User: The target is a methionine ABC transporter substrate-binding protein from Gammaproteobacteria.

Target sequence: MARDFIAPELKKQGYTVKVTEFSDIMGPNIALNDGSIDINTFQHRFFLEGFNQSNNSDLLPIFQIPTGPLGLYSGRKQTLQEVEKGAVVAVPFDTTNYSRALILLQDLGWIELSENVADPFSVSAKDIISNPHGIILKEIESPLIPRIRVDVDYAIITGNFAASSGIPFTEALFTDPHYNFINWAVIRPEDAESDWVKAITEAYHGAEYKAYIKENFPGYKHPASWNSR

Starting minibinder: MKKKKRKYYVKIKKITEKEAKAFLAFMGEFGIDWADVDEDESPEDVAKEKAELYKDNPEINANPARKNGKYFLFPYFYDEDEEV

Here is the predicted structure of the unmutated complex.
């Protein structure tokens, strides 16, 4: 995405572009904060807010980027309409993705969660107040869920593990409609009005980039800002 | 012979519940959950165990942890190449 399209596009406009790879989670924000890089595109807003609070920094999210979605995929059942009483759904074991899975099942209309959930990142089975299909949640380690799809009726798989397992996002029967986990482009606040920020923002919102994403990355969740144009 | 040993500095950072949950939300991309510290364990000993467990997975350098309603970030590495 950035290396194959955005960097060449900005170079055509006369900018010097250096793409730097990081091997750790904290590095891109540390480098952004100390000026070693000018922009990163790796994180959702929750991680950024945690970093800013923990480091007393003020890094600024400026626009959403295309992101691999959380999805419900077929297993023994091939369509949502095939759901039967006692359907087995593989869900991630880890706290955050388990919570996302329950919210997805509510968005699908298969369960109802308590309105008084204090922490949407730690929704658990105790928060289920209605389960009319009698959905049975089978907790599986997130990386293993793609391998065991044939043993369950449906499987909830995060975008990164669907991609690494070669599962097209277009095969998802239902995807997360929320923007909570969409990734953002992030800069230092003093650069917000700079010409290069304006240029990169335009590149990420241009018709050519949108076409490139739709053609080469089908099923990616699109930035909300793309719908306003 | 030539030993390139990067000195890792496991520093337990006390953080708020909100910060810990924010870090946990991202660690889901790696399938990583809370590092729970039992009543009879020290946060320091659990942090050392996590640092050793993930020594070959450098992307896992910010494991959120909890003990008795208190929250921490494990492991947190300092680069020994910080020179003035």
């Amino acid at each position: 995405m950035a290396r194959d399209f955005i960097a060449p596009e900005l170079k055509k406009q006369g900018y010097t572009v250096k793409v730097t790879e990081f091997s750790d989670i904290m590095g891109p924000n540390i480098a952004l904060n100390d000026g070693s890089i000018d922009i990163n595109t790796f994180q959702h807003r929750f991680f950024l807010e945690g970093f800013n609070q923990s480091n007393n920094s003020d890094l600024l999210p400026i626009f959403q980027i295309p992101t691999g979605p959380l999805g419900l995929y077929s297993g023994r059942k091939q369509t949502l309409q095939e759901v039967e009483k006692g359907a087995v759904v593989a869900v991630p074991f880890d706290t955050t993705n388990y919570s996302r899975a329950l919210i997805l099942l509510q968005d699908l209309g298969w369960i109802e969660l308590s309105e008084n959930v204090a922490d949407p990142f730690s929704v658990s089975a105790k928060d289920i107040i209605s389960n009319p299909h009698g959905i049975i949640l089978k907790e599986i380690e997130s990386p293993l869920i793609p391998r065991i799809r044939v043993d369950v009726d449906y499987a909830i798989i995060t975008g990164n593990f669907a991609a690494s397992s070669g599962i097209p996002f277009t095969e998802a029967l239902f995807t997360d409609p929320h923007y909570n986990f969409i990734n953002w482009a992030v800069i230092r606040p003093e650069d917000a009005e700079s010409d290069w920020v304006k240029a990169i923002t335009e590149a990420y919102h241009g018709a050519e980039y949108k076409a490139y994403i739709k053609e080469n990355f089908p099923g990616y969740k699109h930035p909300a800002s793309w719908n306003s144009r | 012979m030539k030993k390139k040993k990067r000195k890792y500095y496991v520093k337990i950072k006390k953080i708020t519940e909100k910060e810990a949950k924010a870090f946990l939300a991202f660690m889901g991309e790696f399938g990583i959950d809370w590092a729970d510290v039992d009543e009879d364990e020290s946060p320091e000993d659990v942090a050392k165990e996590k640092a050793e467990l993930y020594k070959d997975n450098p992307e896992i350098n910010a494991n959120p942890a909890r003990k008795n309603g208190k929250y921490f970030l494990f492991p947190y590495f300092y680069d020994e190449d910080e020179e003035v």

Model: All structures and binding outcomes here are computed predictions, not measurements.

User: What does Phe26Met do? In the binder's first helix, Phe26 touches target Ile25, Phe42, Gln43, His44 and Phe47.

Model: It is predicted to be advantageous, giving the best design so far. Met26 keeps those partners, although binder Lys21 stops packing against target Asp119. A flexible hydrophobic chain may fit this pocket more easily than a rigid ring.

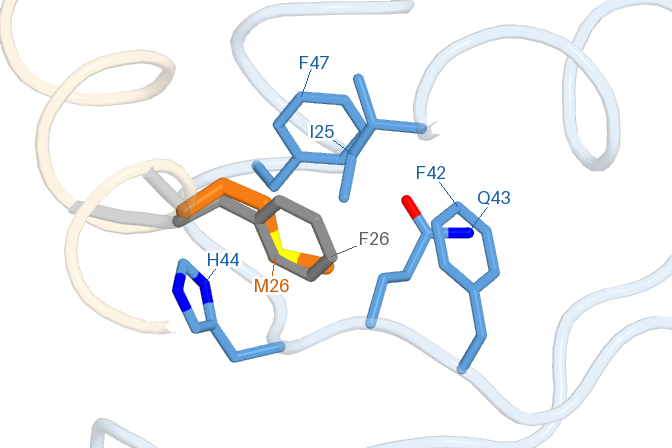
Phe26Met, old side chain gray and new orange, with target Ile25, Phe42, Gln43, His44 and Phe47 in blue. In every panel, a dashed line is a polar contact in that particular model; only those that persist from model to model count as bonds in the text.

User: Building on that, what about Glu19His? This helix glutamate touches target Gln53 and Ser54, hydrogen-bonding to the latter's backbone.

Model: The edit is predicted to be very damaging, and no reliable bound arrangement emerges. Histidine may be unable to reproduce glutamate's hydrogen bond.

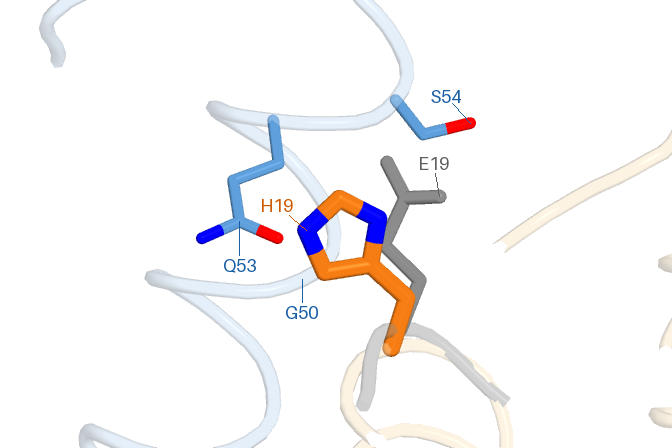
Glu19His overlaid on the earlier pose, beside target Gly50, Gln53 and Ser54.

User: And Ala62Phe? On the binder's third strand, Ala62 rests against target Met26.

Model: Here it is predicted to be severely damaging, leaving the binder's placement uncertain. In this design, the ring may lack room.

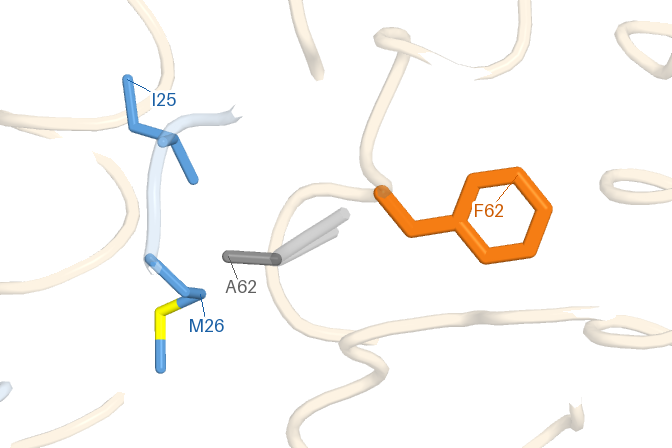
Ala62Phe overlaid on the earlier pose, near target Ile25 and Met26.

User: What about Gly28Ala? The backbone of this helix glycine hydrogen-bonds to target Asn97.

Model: A strongly damaging effect is predicted, with no dependable complex. Even a methyl group may crowd the target as the helix currently sits.

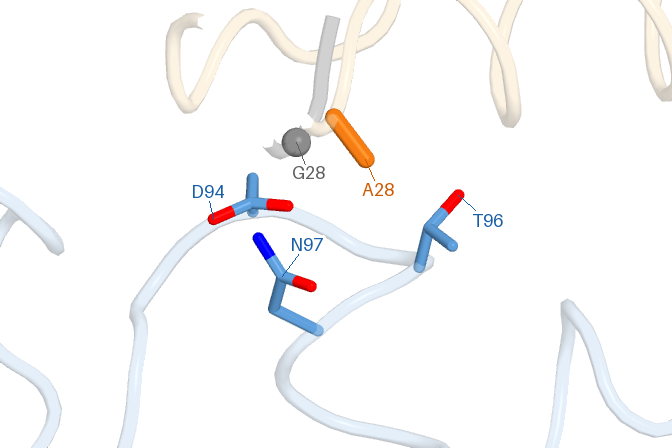
Gly28Ala with target Asp94, Thr96 and Asn97.

User: And Gly28Gln, at that same contact with target Asn97?

Model: This too is predicted to be very damaging. The binder finds no clear position, perhaps because glutamine's polar groups cannot compensate for its bulk.

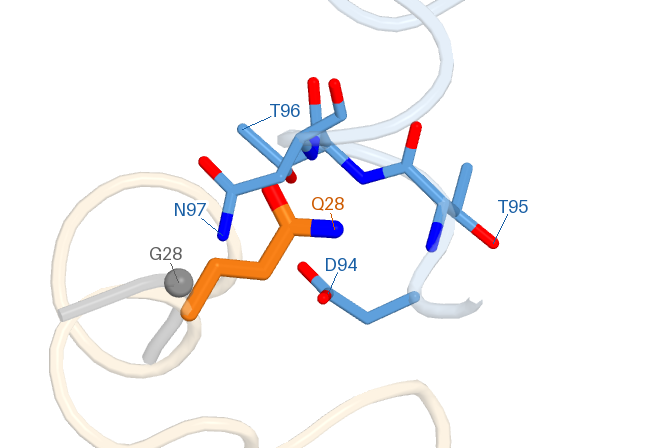
Gly28Gln overlaid on the earlier pose, beside target Asp94, Thr95, Thr96 and Asn97.

User: How does Leu24Phe/Met26Phe/Pro58Gly fare? Binder Leu24 touches target Thr95, Met26 fills its pocket, and the binder's loop residue Pro58 grazes target Ser23 and Asp24.

Model: The combination is predicted to be highly damaging, without a trustworthy structure. It undoes the favorable methionine, adds helix bulk and may loosen the loop, but these effects cannot be separated.

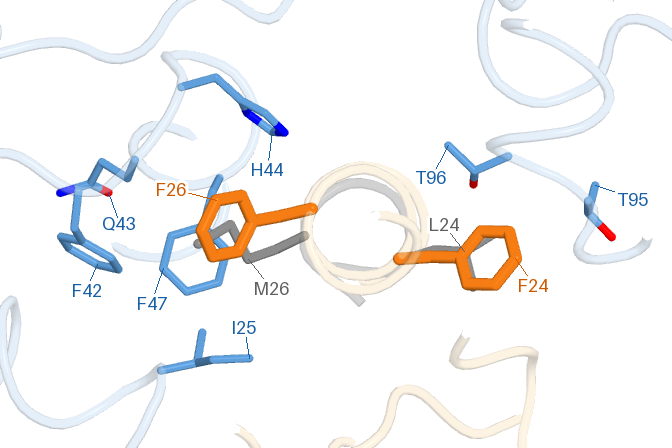
Met26Phe and Leu24Phe with target residues including Ile25, Phe42, Phe47 and Thr95.

User: What of Lys21Trp/Asp33Ser/Asn61Val? Binder Lys21 forms a salt bridge with target Asp119. In the binder's loops, Asp33 hydrogen-bonds to target Thr95, and Asn61 to target Asp24 and Ile25.

Model: Together they are predicted to be severely damaging, and the binding mode is unresolved. Removing several polar interactions at once is a plausible cause.

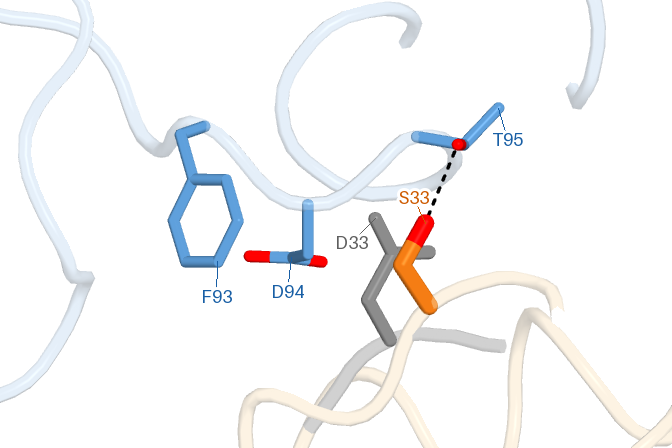
Asp33Ser with target Phe93, Asp94 and Thr95.

User: And Ala25Lys? This helix alanine lies against target Phe121.

Model: Lysine is predicted to be very damaging, with no convincing fit. A long, charged chain probably suits this aromatic patch poorly.

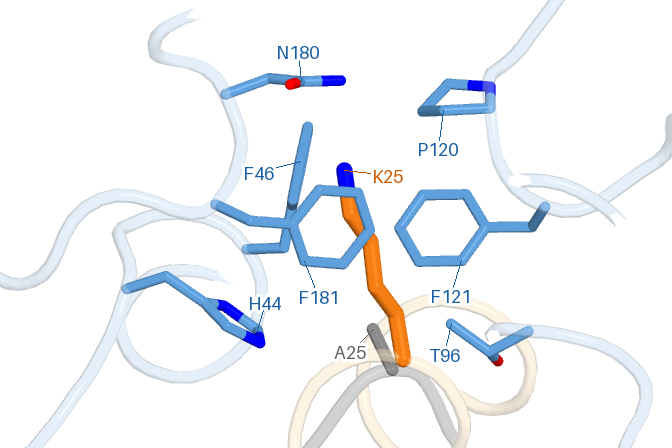
Ala25Lys overlaid on the earlier pose, near target His44, Phe46, Phe121 and Phe181.

User: What about Gly31Ile/Glu59Leu in the binder's loops? Gly31 brushes target Asp94, Ser142 and Phe161, while Glu59 shares a backbone-to-backbone hydrogen bond with target Ser23.

Model: The pair is predicted to be strongly damaging, and its contacts cannot be assigned. Branched isoleucine might strain the loop, though either edit could be responsible.

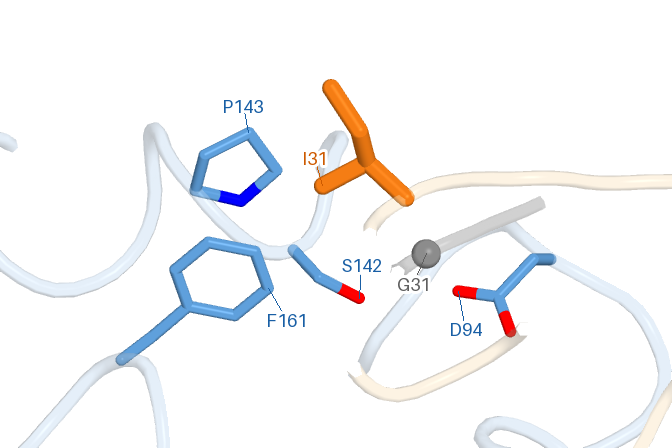
Gly31Ile with target Asp94, Ser142, Pro143 and Phe161.

User: And Leu24Ala, shortening the helix side chain that touches target Thr95?

Model: That is predicted to be highly damaging, with no reliable placement. Alanine may be too short to preserve leucine's packing. The best design so far still carries only Phe26Met.

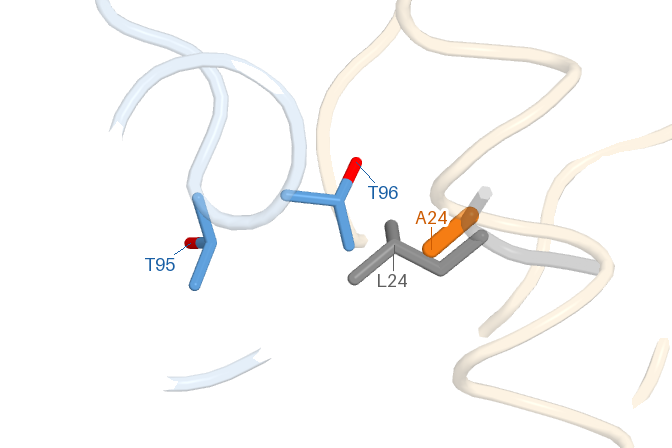
Leu24Ala with target Thr95 and Thr96.

User: What does Ala35Ile do? Ala35, on the binder's second strand, has no consistent target contact.

Model: It is predicted to be advantageous and is carried forward. Ile35 makes no lasting contact either, and binder Met26 loses its contact with target His44. The interface does not explain the gain; isoleucine's preference for strands might steady the fold.

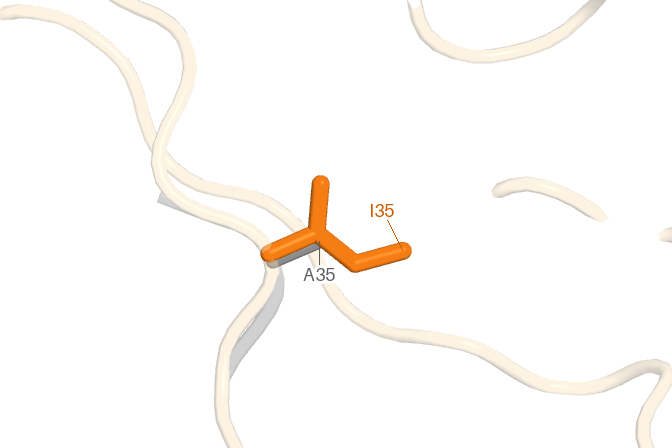
Ala35Ile, with no target residue close enough to draw.

User: How about Ala22Gly/Gly28Ala in the first helix? Ala22 touches target Phe46, and Gly28's backbone bonds to target Asn97.

Model: The pair is predicted to be advantageous, and both edits stay. Gly22 only skims target His44, Phe46 and Phe47, while Ala28 keeps the hydrogen bond and adds packing against target Thr96. Binder Ala25 gains a backbone hydrogen bond to target His44, and binder Glu19 and Met27 pick up target Gly50 and Ile25, respectively.

Gly28Ala alone fares badly, so trimming position 22 may let the helix settle and accommodate the methyl group. The newly present Ile35 could also contribute.

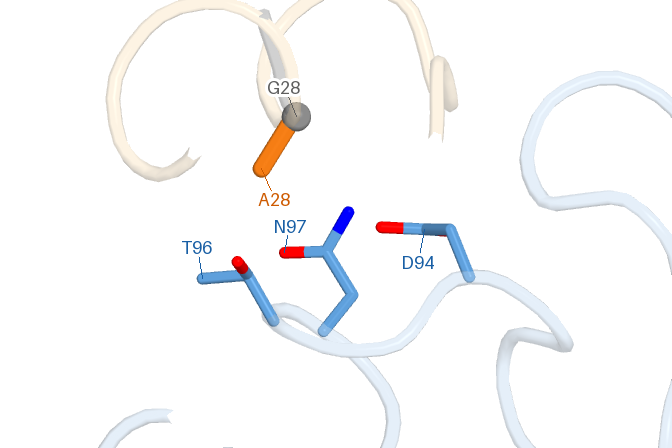
Gly28Ala beside target Asp94, Thr96 and Asn97.

User: What does Glu19His do in this design? Glu19 now touches target Gly50, Gln53 and Ser54, keeping its hydrogen bond.

Model: Again it is predicted to be very damaging, leaving no credible complex. Glutamate's reach or charge seems to matter in both settings.

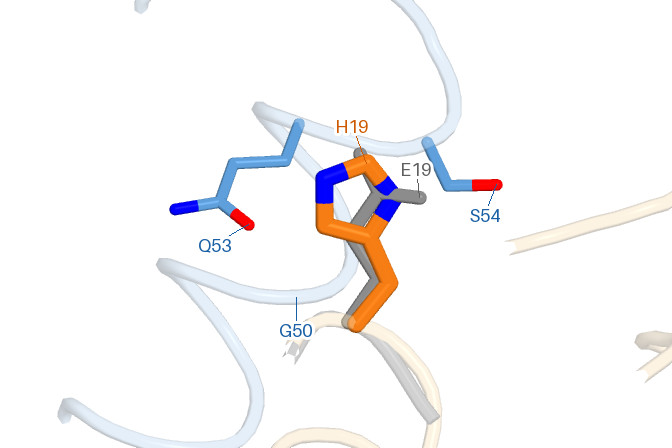
Glu19His with target Gly50, Gln53 and Ser54.

User: And Asn61Glu? This loop asparagine hydrogen-bonds to target Asp24 and the backbone of target Ile25 and Met26.

Model: A severely damaging effect is predicted. Glu61 still touches Asp24 but retains only the bond to Ile25. Elsewhere, binder Lys13 loses target Ser54 and Glu19 loses target Gln53, while binder Thr16 and Lys18 reach target Gln53 and Glu49, respectively. Repulsion between Glu61 and target Asp24 may shift the binder.

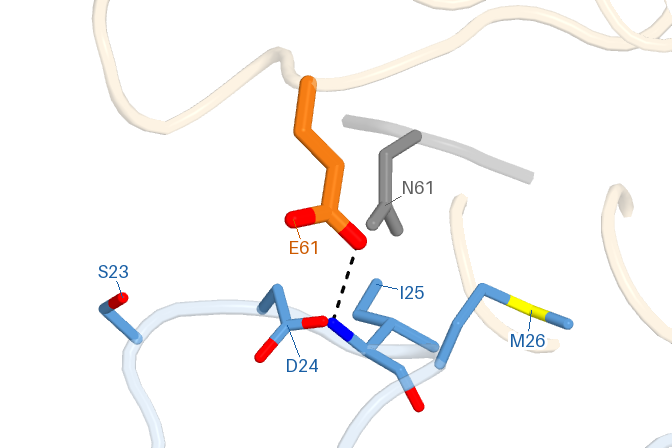
Asn61Glu with target Ser23, Asp24, Ile25 and Met26.

User: What about Glu19His/Glu59Lys? These binder glutamates bond to the backbone of target Ser54 and Ser23, respectively.

Model: This design is predicted to be highly damaging to binding, with its orientation uncertain. His19 alone could account for that, so little can be said of Lys59.

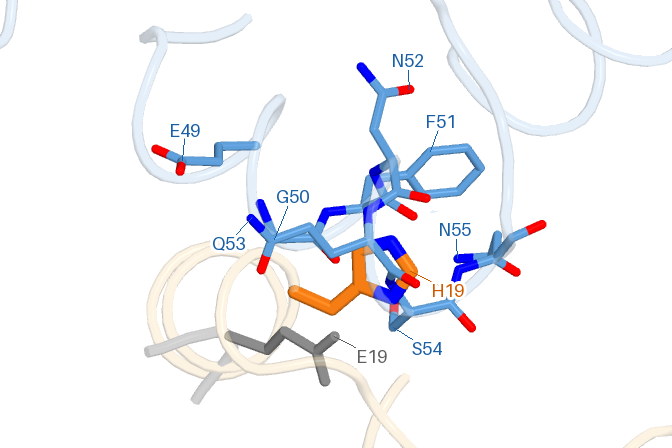
Glu19His overlaid on the earlier pose, along target Glu49 through Asn55.

User: And Glu19His/Phe30Tyr/Phe74Glu? Glu19 bonds to target Ser54, the helix residue Phe30 touches target Ile25, and Phe74, on the binder's fourth strand, has no regular target partner.

Model: The set is predicted to be strongly damaging and yields no dependable structure. His19 is again a likely cause, obscuring the other edits' effects.

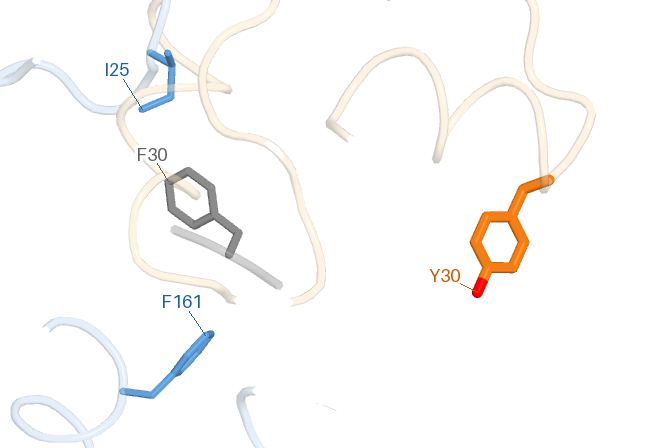
Phe30Tyr overlaid on the earlier pose, near target Ile25 and Phe161.

User: How does Phe30Tyr/Ala62Phe/Pro75Ile fare? Phe30 touches target Ile25, Ala62 touches target Met26, and Pro75, on the fourth strand, lacks a consistent target contact.

Model: Together they are predicted to be advantageous, producing the best design so far. Tyr30 stays against target Ile25, Phe62 spreads across target Ile25, Met26 and Phe47, and Ile75 gains no steady partner. Fuller coverage of this hydrophobic patch may help. Since Ala62Phe fares badly alone in an earlier design, the ring probably depends on accompanying or intervening edits, and none can take sole credit.

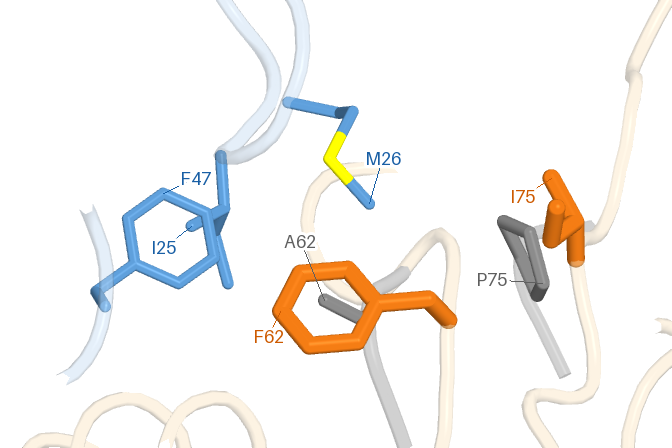
Ala62Phe and Pro75Ile with target Ile25, Met26 and Phe47.

User: What about Met26Phe/Ile32Met/Phe62Ala? Binder Met26 touches target Ile25, Phe42, Gln43 and Phe47, the loop residue Ile32 grazes target Asp94, and Phe62 covers that hydrophobic patch.

Model: These edits are predicted to be very damaging and are dropped. Phe26 keeps the pocket contacts and adds a backbone hydrogen bond to target His44, while Met32 remains marginal. Ala62 reaches only target Met26. Binder Asn61 gains a bond to target Ile25's backbone, but binder Phe23 loses target Phe51. Poorer hydrophobic packing probably outweighs the added bonds.

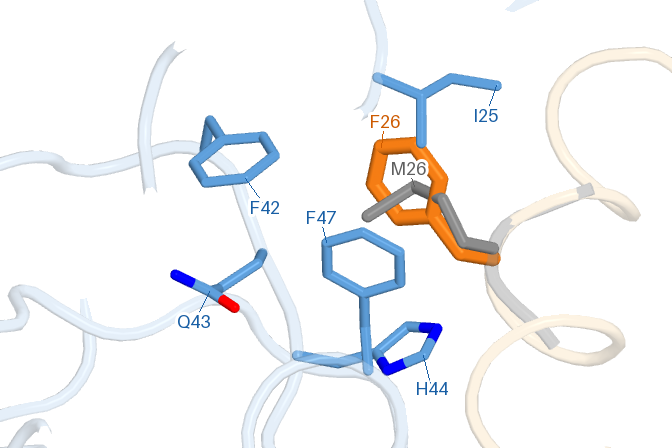
Met26Phe with target Ile25, Phe42, Gln43, His44 and Phe47.

User: Which design is best overall?

Model: The one carrying Ala22Gly/Phe26Met/Gly28Ala/Phe30Tyr/Ala35Ile/Ala62Phe/Pro75Ile, a combination predicted to be highly advantageous over the start, with a confidently modelled interface.

Final sequence: MKKKKRKYYVKIKKITEKEAKGFLAMMAEYGIDWIDVDEDESPEDVAKEKAELYKDNPEINFNPARKNGKYFLFIYFYDEDEEV

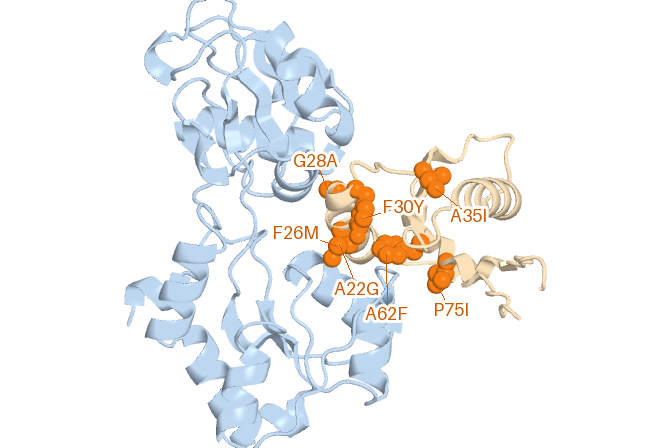
The final complex, target pale blue and binder pale orange, with changed side chains as orange spheres.

User: What does this target want from a binder?

Model: The predictions favor hydrophobic coverage around target Ile25, Met26, Phe42 and Phe47, supplied by binder Phe23, Met27, Tyr30, Phe62 and a flexible Met26. They favor small helix residues at binder positions 22, 25 and 28, leucine over alanine at 24, and isoleucine at 35, away from the interface. Ala28 and Phe62 are favored only alongside other edits.

Polar contacts surround this core: binder Lys13 and Glu19 with target Ser54, Lys21 with target Asp119, Asp33 with target Thr95, and neutral Asn61 with target Asp24. The helix backbone bonds to target His44, Asn97 and Asn160.

In the binder, the predictions argue against histidine at 19, lysine at 25, glutamine at 28, glutamate at 61, and replacing several polar anchors at once.